The starting design is a 93-residue helical minibinder that rests its first two helices against a bacterial protein containing a PadR transcription regulator N-terminal domain.

Target sequence: MRTLHYAILGLLAEGPAHGYLLRDAFAPGGELGAVLRVEPPTLYAALKDLQASGAIEGRERRAGARPPRVEYRLTGAGREAFERWLRQPVERLREVRSAFLLKVYFLRRRDACALRELVRDQIAACARYLDALEAWAAALPSESWLALVAESRTTAARSTLAWLRTYEARLDDEQAAGRGGS

Starting binder sequence: GVQAVLNDTMIAASRAKAALGSEAVPMGPLDRLFLSREDLPDDDPSERRATRELIRIIEGLIRATQRSSEAGTPAARAFVRRLRELLRRAEAL

Here is the predicted structure of the unmutated complex.
Amino acid sequence: MRTLHYAILGLLAEGPAHGYLLRDAFAPGGELGAVLRVEPPTLYAALKDLQASGAIEGRERRAGARPPRVEYRLTGAGREAFERWLRQPVERLREVRSAFLLKVYFLRRRDACALRELVRDQIAACARYLDALEAWAAALPSESWLALVAESRTTAARSTLAWLRTYEARLDDEQAAGRGGS
Amino acid sequence: GVQAVLNDTMIAASRAKAALGSEAVPMGPLDRLFLSREDLPDDDPSERRATRELIRIIEGLIRATQRSSEAGTPAARAFVRRLRELLRRAEAL
């Protein structure tokens, strides 16, 4: 399953939805469209895959003279797969700007404790990756082409890690304020 | 997935290079690890190709470490054990 499949499961975890509502969530003006832009053919292919795997169920519904609509709902298997995915740090640095943000979107609405755990686990994973990058970079000949490539990668990793640490601090401040009785 | 094994291999090899030096952990295989795959398409043929390539890199690292003057040291033996574990994980993909 890909990031789009899990995003669909996440939307359906909030309740049954018609295909057009799912499409609108990924449109440029939709809440998830800022993070994951999806064309309708790709969305409907993902819905077909999820039905075939047993993660969702579709039911055709008629409403007056309008064309029939399919309403989708999450199965127990789909919920288990989504809950497992939500709590796993992303494995690629660039996914912190994509799949990781989708996990944040859903966890903010569901489970603040799990959100903080995910952010901490992601920081640990990115810190280990950065340590490995820095060691590799240090072993390269000065002024070499690979040294320039390594510099670009370590800079990106440092920037990503800095943002994650800032966000963790913000979440910790929000928790402290919430415990104060709000 | 192959990215998790790749990440763990990169971490292990970087630490081993710091401890054992360039003879035991040559830059060629290490460069291939760090240059690979962040931008590969997320599809089955690309993942299978990346997995085969990772297996070859791990096997090359094992051979290089075992041929080095460091081969008998506790650190080199620990690194080879770790690489064999990573190899099993890659082969299970």
């Amino acid at each position: 399953m890909r990031t789009l499949h899990y995003a669909i499961l996440g939307l359906l975890a909030e309740g049954p939805a018609h295909g057009y509502l799912l499409r609108d969530a990924f449109a440029p003006g939709g809440e998830l469209g800022a993070v994951l832009r999806v064309e309708p053919p790709t969305l409907y292919a993902a819905l077909k895959d999820l039905q075939a795997s047993g993660a969702i169920e579709g039911r055709e519904r008629r409403a007056g003279a309008r064309p029939p609509r399919v309403e989708y709902r999450l199965t127990g298997a789909g919920r288990e797969a989504f809950e497992r995915w939500l709590r796993q740090p992303v494995e690629r640095l660039r996914e912190v700007r994509s799949a990781f943000l989708l996990k944040v979107y859903f966890l903010r609405r569901r489970d603040a404790c799990a959100l903080r755990e995910l952010v901490r686990d992601q920081i640990a994973a990115c810190a280990r990756y950065l340590d490995a990058l820095e060691a590799w970079a240090a072993a390269l000949p000065s002024e070499s082409w690979l040294a320039l490539v390594a510099e670009s990668r370590t800079t990106a990793a440092r920037s990503t890690l800095a943002w994650l640490r800032t966000y963790e601090a913000r979440l910790d401040d929000e928790q402290a304020a919430g415990r104060g009785g709000s | 997935g192959v990215q998790a094994v790749l990440n763990d291999t990169m971490i292990a090899a970087s630490r081993a290079k710091a401890a054992l030096g360039s003879e035991a952990v040559p830059m060629g295989p290490l460069d291939r690890l760090f240059l690979s795959r962040e931008d590969l398409p997320d599809d089955d043929p690309s993942e299978r190709r990346a997995t085969r390539e990772l297996i070859r890199i791990i096997e090359g690292l094992i051979r290089a470490t075992q041929r080095s003057s460091e081969a008998g040291t506790p650190a080199a033996r620990a690194f080879v054990r770790r690489l064999r574990e990573l190899l099993r994980r890659a082969e299970a993909l």

On the binder's first helix, Met10 and Ile11 lie against target Tyr129 and Arg128. On the second, Leu30, Asp31 and Phe34 gather around target Trp136, while Glu38 and Asp39 reach target Arg94. All structures and binding effects described here come from computation, and none is an experimental result.

What happens with N7R, on the binder's first helix? Predicted binding is about the same. Arginine keeps the asparagine's hydrogen bond to the backbone of target Glu91 and adds packing against target Tyr129 and Ala132. Other contacts slip, including a backbone hydrogen bond from binder Ala4 to target Glu91, so gains and losses may cancel. The starting sequence remains the working design.

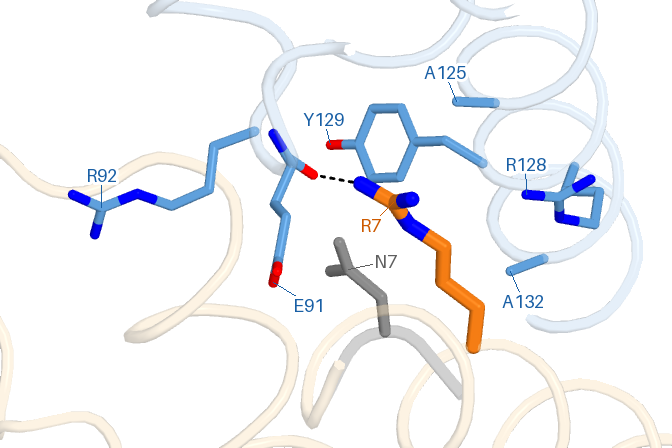
N7R beside target Glu91, Tyr129 and Ala132, with the old side chain in gray, the new one in orange and target residues in blue. The close-ups each come from a single predicted structure, whose polar contacts are dashed; a bond that most other predictions lack is treated as absent in the text.

How does D39P fare on the second helix? It is expected to hurt. Binder Asp39 forms a salt bridge with target Arg94, which the uncharged proline only grazes. Losing that charge pair is a likely cause, although proline may also strain the helix. Asp39 stays.

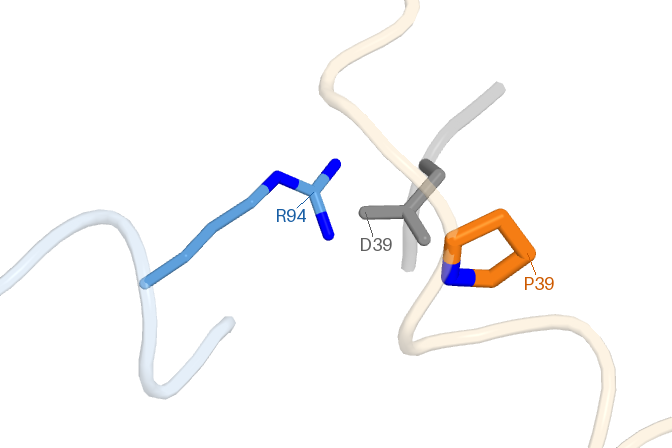
D39P next to target Arg94.

What does F34H do, earlier in the same helix? Predicted binding is much stronger, and this mutant becomes the working design. Binder Phe34 packs against target Ala132, Leu133 and Trp136, and its backbone hydrogen-bonds to target Arg153. The smaller, more polar histidine keeps Leu133 and Trp136 but gives up the other two, so the local contacts do not explain the gain. A shift of the first helix may contribute, since binder Asn7 trades its bond to the backbone of target Glu91 for packing against target Arg128 and Tyr129.

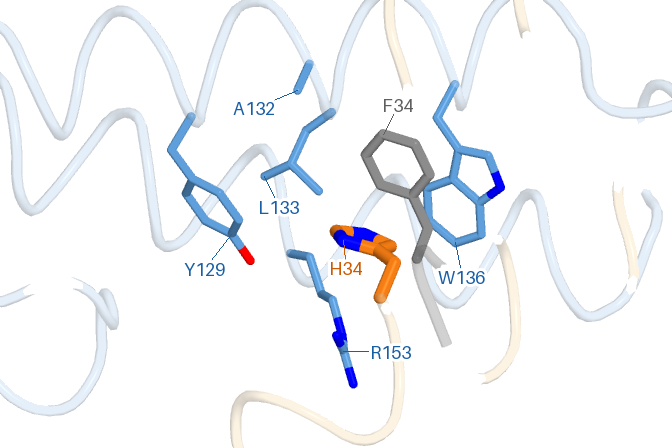
F34H among target Ala132, Leu133, Trp136 and Arg153.

What about D42W, in the loop after the second helix? This replacement is predicted to impair binding and is dropped. Binder Asp42 hydrogen-bonds to target Thr3, though it sits near the like charge of target Glu95. Tryptophan loses that bond and leans on target Ser98, while binder Lys17 loses its hydrogen bond to the backbone of target Ala139. The bulky ring seems to disturb the fit well beyond the loop.

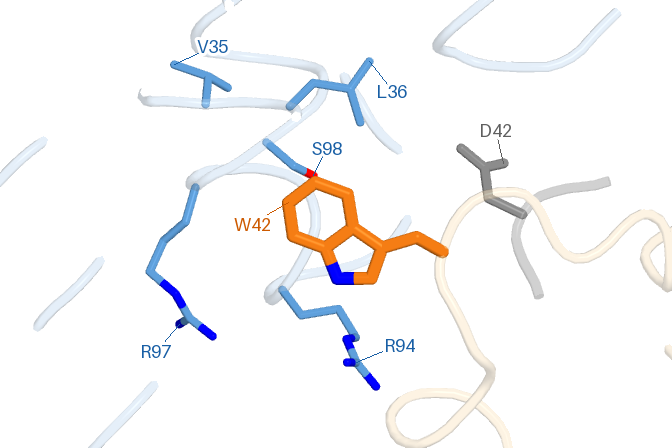
D42W with the old binder overlaid on the new pose, near target Arg94, Arg97 and Ser98.

How do N7D and K17R act together on the first helix? The pair is expected to hurt, and neither is kept. Binder Asp7 touches target Arg128, Tyr129 and Ala132 just as asparagine does. Binder Arg17, however, loses the lysine's hydrogen bond to the backbone of target Ala139 and hardly reaches that residue. This is the more visible loss, but the mutant cannot separate the two effects.

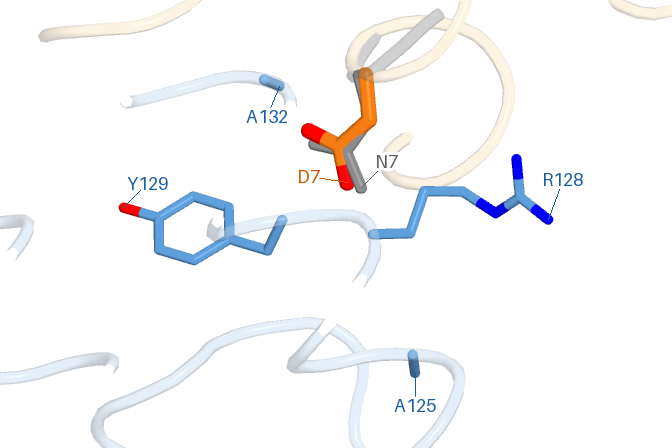
N7D facing target Arg128, Tyr129 and Ala132.

What comes of D31E, which lengthens an acidic side chain on the second helix? It is predicted to improve binding, so Glu31 joins His34 in the working design. Both acids hydrogen-bond to target Trp136 and pack against it. Elsewhere, binder Asp42 gains a bond to the backbone of target Thr3, and binder His34 loses touch with Trp136. A carboxylate suits the ring NH of tryptophan, and the extra carbon may let it bond with less strain, though the contacts alone do not establish this.

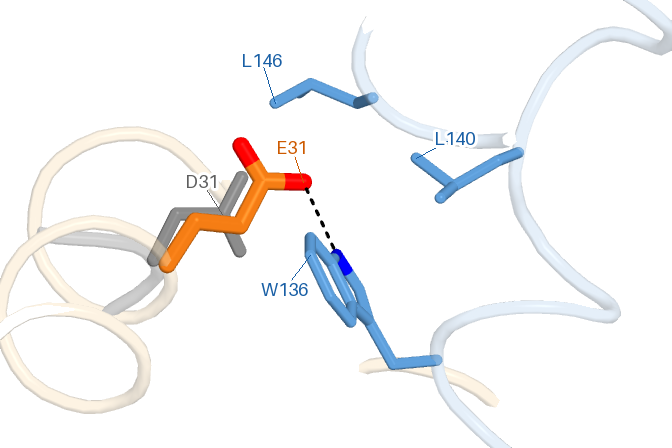
D31E with target Trp136, Leu140 and Leu146.

What if I11E puts an acid on the first helix? Predicted binding is much weaker. Binder Ile11 spans target Arg128, Asp131, Ala132 and Ala135, whereas glutamate keeps only Ala135. The alanines and the carbon stems of the charged residues offer a nonpolar surface that probably suits a carboxylate poorly, and target Asp131 may repel it too. The working design keeps Ile11.

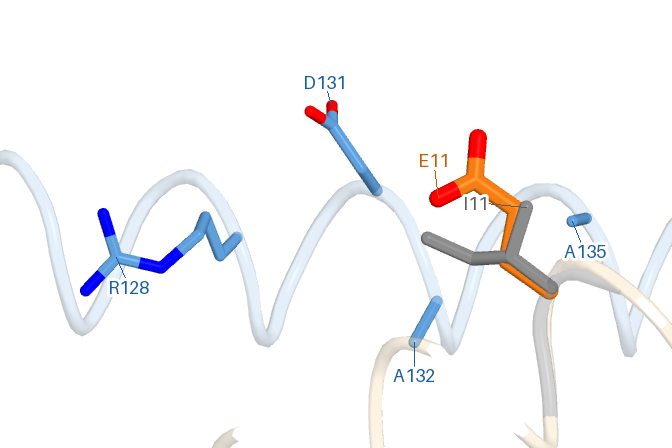
I11E opposite target Arg128, Asp131, Ala132 and Ala135.

And what if I11F puts an aromatic ring there? This is expected to hurt as well, though less than glutamate. Phenylalanine holds on to target Asp131, Ala132 and Ala135, but both it and binder Asn7 lose contact with target Arg128. Nonpolar character alone appears insufficient, and the compact, branched isoleucine probably fits this surface better. It stays in place.

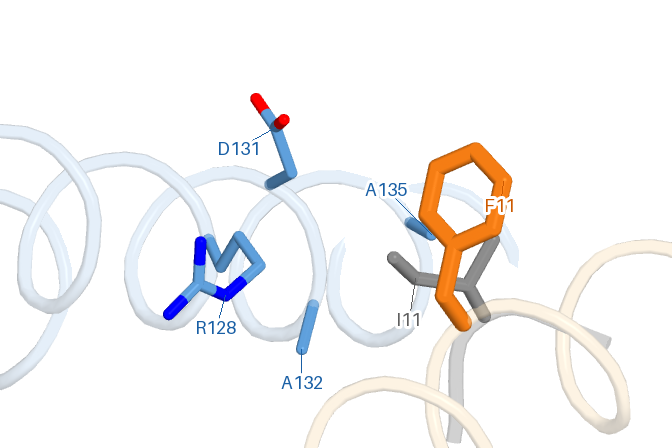
I11F opposite target Arg128, Asp131, Ala132 and Ala135.

Does removing a loop charge with D42N matter? It leaves predicted binding essentially unchanged. Binder Asp42 hydrogen-bonds to target Thr3, including its backbone, while asparagine bonds to target Arg92 and Glu95 instead. The like-charge pairing with Glu95 disappears, and binder Asp43 gains a salt bridge to target Arg2. One polar network seems to substitute for another, and Asp42 is retained.

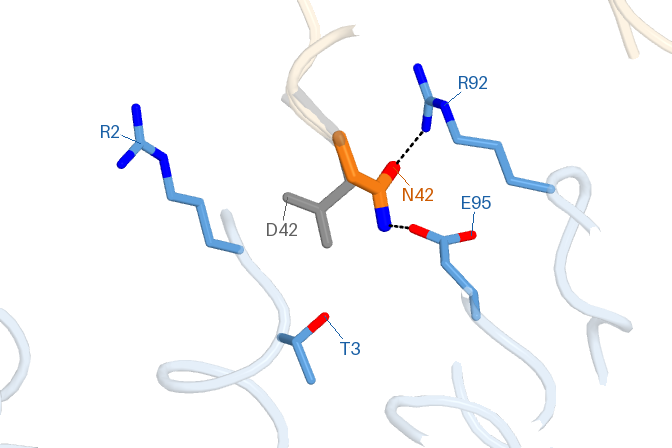
D42N among target Arg2, Thr3, Arg92 and Glu95.

What follows when K17R is paired with D39N? Predicted binding is weaker, so both are set aside. Binder Arg17 again loses the bond to target Ala139, this time finding no lasting partner. The neutral binder Asn39 cannot keep the salt bridge and only brushes target Arg94 and Arg153. Each loss echoes an earlier mutant, and either or both could be responsible.

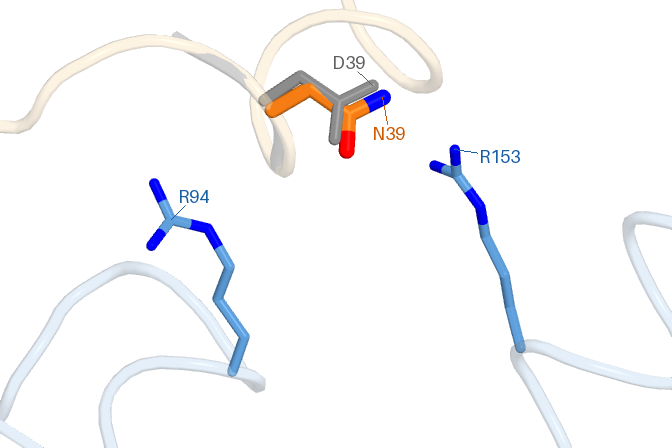
D39N near target Arg94 and Arg153.

How does the first helix take N7T? The replacement is predicted to impair binding. Binder Asn7 lies against target Arg128, Tyr129 and Ala132, but threonine reaches only Arg128. Binder Met10 and Ile11 also lose contact with target Ala132 and Ala135, respectively. Threonine branches close to the backbone and may lack the reach that both asparagine and arginine have. Asn7 stays.

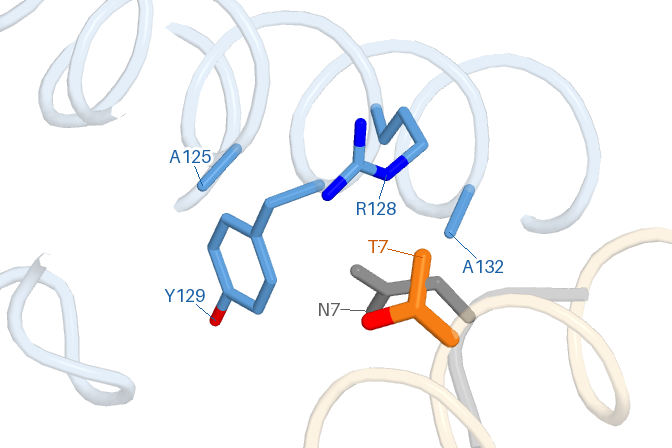
N7T beside target Arg128, Tyr129 and Ala132.

What does swapping one positive residue for another with R37K do on the second helix? Little change in binding is predicted. Lysine preserves the salt bridge to target Glu91 and, like arginine, sits near the positive charge of target Arg92. A backbone hydrogen bond to Arg92 is lost, but the unchanged charge pattern may explain the similar result. The working design keeps Arg37.

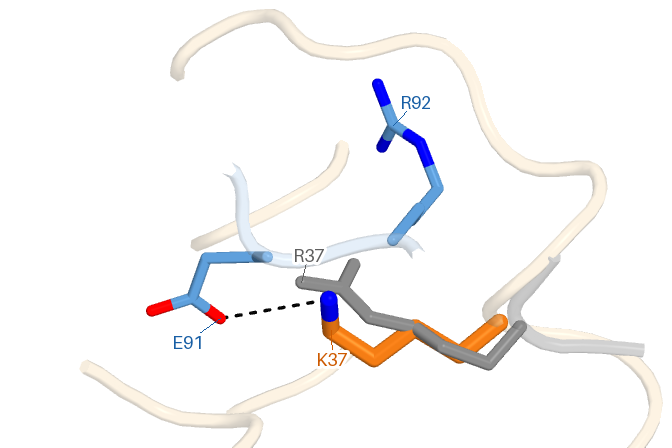
R37K alongside target Glu91 and Arg92.

How does the loop respond to L40Y and D43F together? They are expected to hurt badly. Binder Leu40 makes a backbone hydrogen bond to target Arg92, and binder Asp43 rests against target Arg2, yet neither new ring holds a stable contact with the target. Backbone bonds from binder Pro41 to target Arg92 and from binder Leu35 to target Arg153 also vanish. The binder appears to settle differently, but the blame cannot be assigned to either replacement alone. Neither is carried forward.

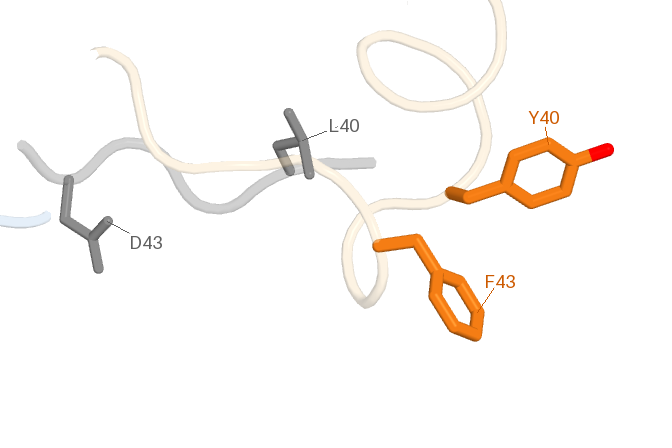
L40Y and D43F with the old binder overlaid on the new pose, and no target residue near enough to draw.

What is the effect of reversing a charge on the second helix with E38R? Predicted binding is weaker. Binder Glu38 packs against target Arg92 and Leu93 and hydrogen-bonds to the backbone of target Leu93 and Arg94. Arginine bonds to Arg94 through its own backbone, but its side chain cannot accept hydrogen bonds as glutamate does, and it brings positive charge close to target Arg153. Both changes probably count against it, and Glu38 stays.

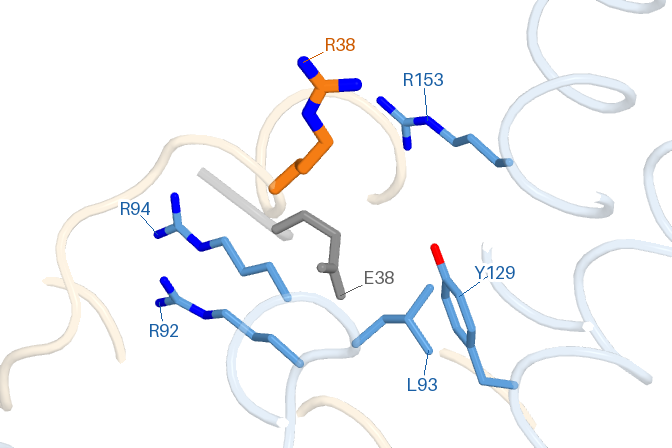
E38R with target Arg92, Leu93, Arg94 and Arg153.

What happens when H34F restores the original ring alongside R37Y? The combination is expected to help, and it becomes the working design. Binder Phe34 keeps the histidine's contacts with target Tyr129 and Leu133 and adds target Ala132 and Trp136. Binder Tyr37 gives up the salt bridge to target Glu91, but it keeps the backbone bond to target Arg92 and packs against that residue with no charge repulsion. Broader packing and relief of that repulsion are both plausible reasons. Neither replacement can take sole credit, and the earlier result for F34H suggests that the preference at binder position 34 may depend on its neighbours.

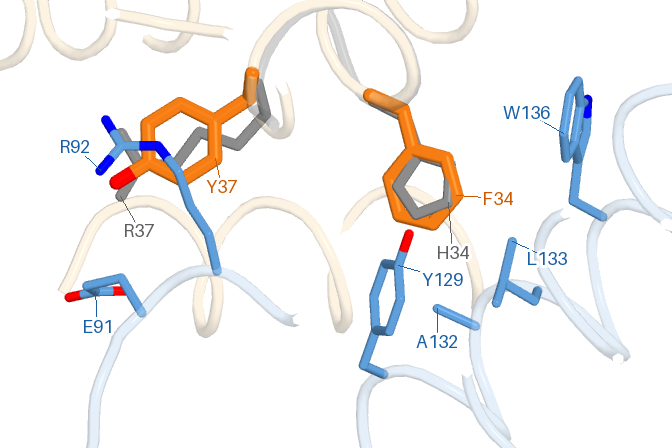
H34F and R37Y with target Glu91, Arg92, Tyr129, Ala132, Leu133 and Trp136.

This mutant is the best design overall. It differs from the start only by D31E and R37Y, its predicted binding is much stronger, and its interface is modelled with confidence.

Final binder sequence: GVQAVLNDTMIAASRAKAALGSEAVPMGPLERLFLSYEDLPDDDPSERRATRELIRIIEGLIRATQRSSEAGTPAARAFVRRLRELLRRAEAL

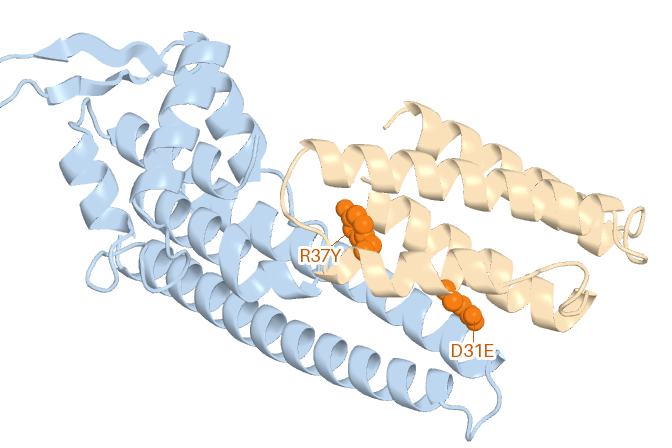
The whole final complex, with the target in pale blue, the binder in pale orange and the side chains from D31E and R37Y as orange spheres.

For this target, the predictions favor a binder that covers the helical face from target Arg128 to Ala139 with closely fitting side chains. On the binder's first helix, that means a branched nonpolar residue at 11, enough reach at 7 to meet target Tyr129 and Ala132, and probably lysine at 17, although its replacement is only seen in pairs. On the second helix, they favor glutamate at 31 to bond with target Trp136, and a ring at 34 against target Leu133: histidine when binder Arg37 is present, or phenylalanine together with binder Tyr37.

Around target Glu91 to Glu95 and the target's N-terminus, the predictions favor polar partners. Binder Glu38 bonds to the target backbone, and a small polar residue, aspartate or asparagine, suits binder position 42. Binder Asp39 is also worth keeping, although its salt bridge to target Arg94 is not among the final model's contacts. The binder choices they disfavor are an acid or a large ring at 11, threonine at 7, arginine at 38, proline at 39, and bulky aromatic residues in the loop from 40 to 43.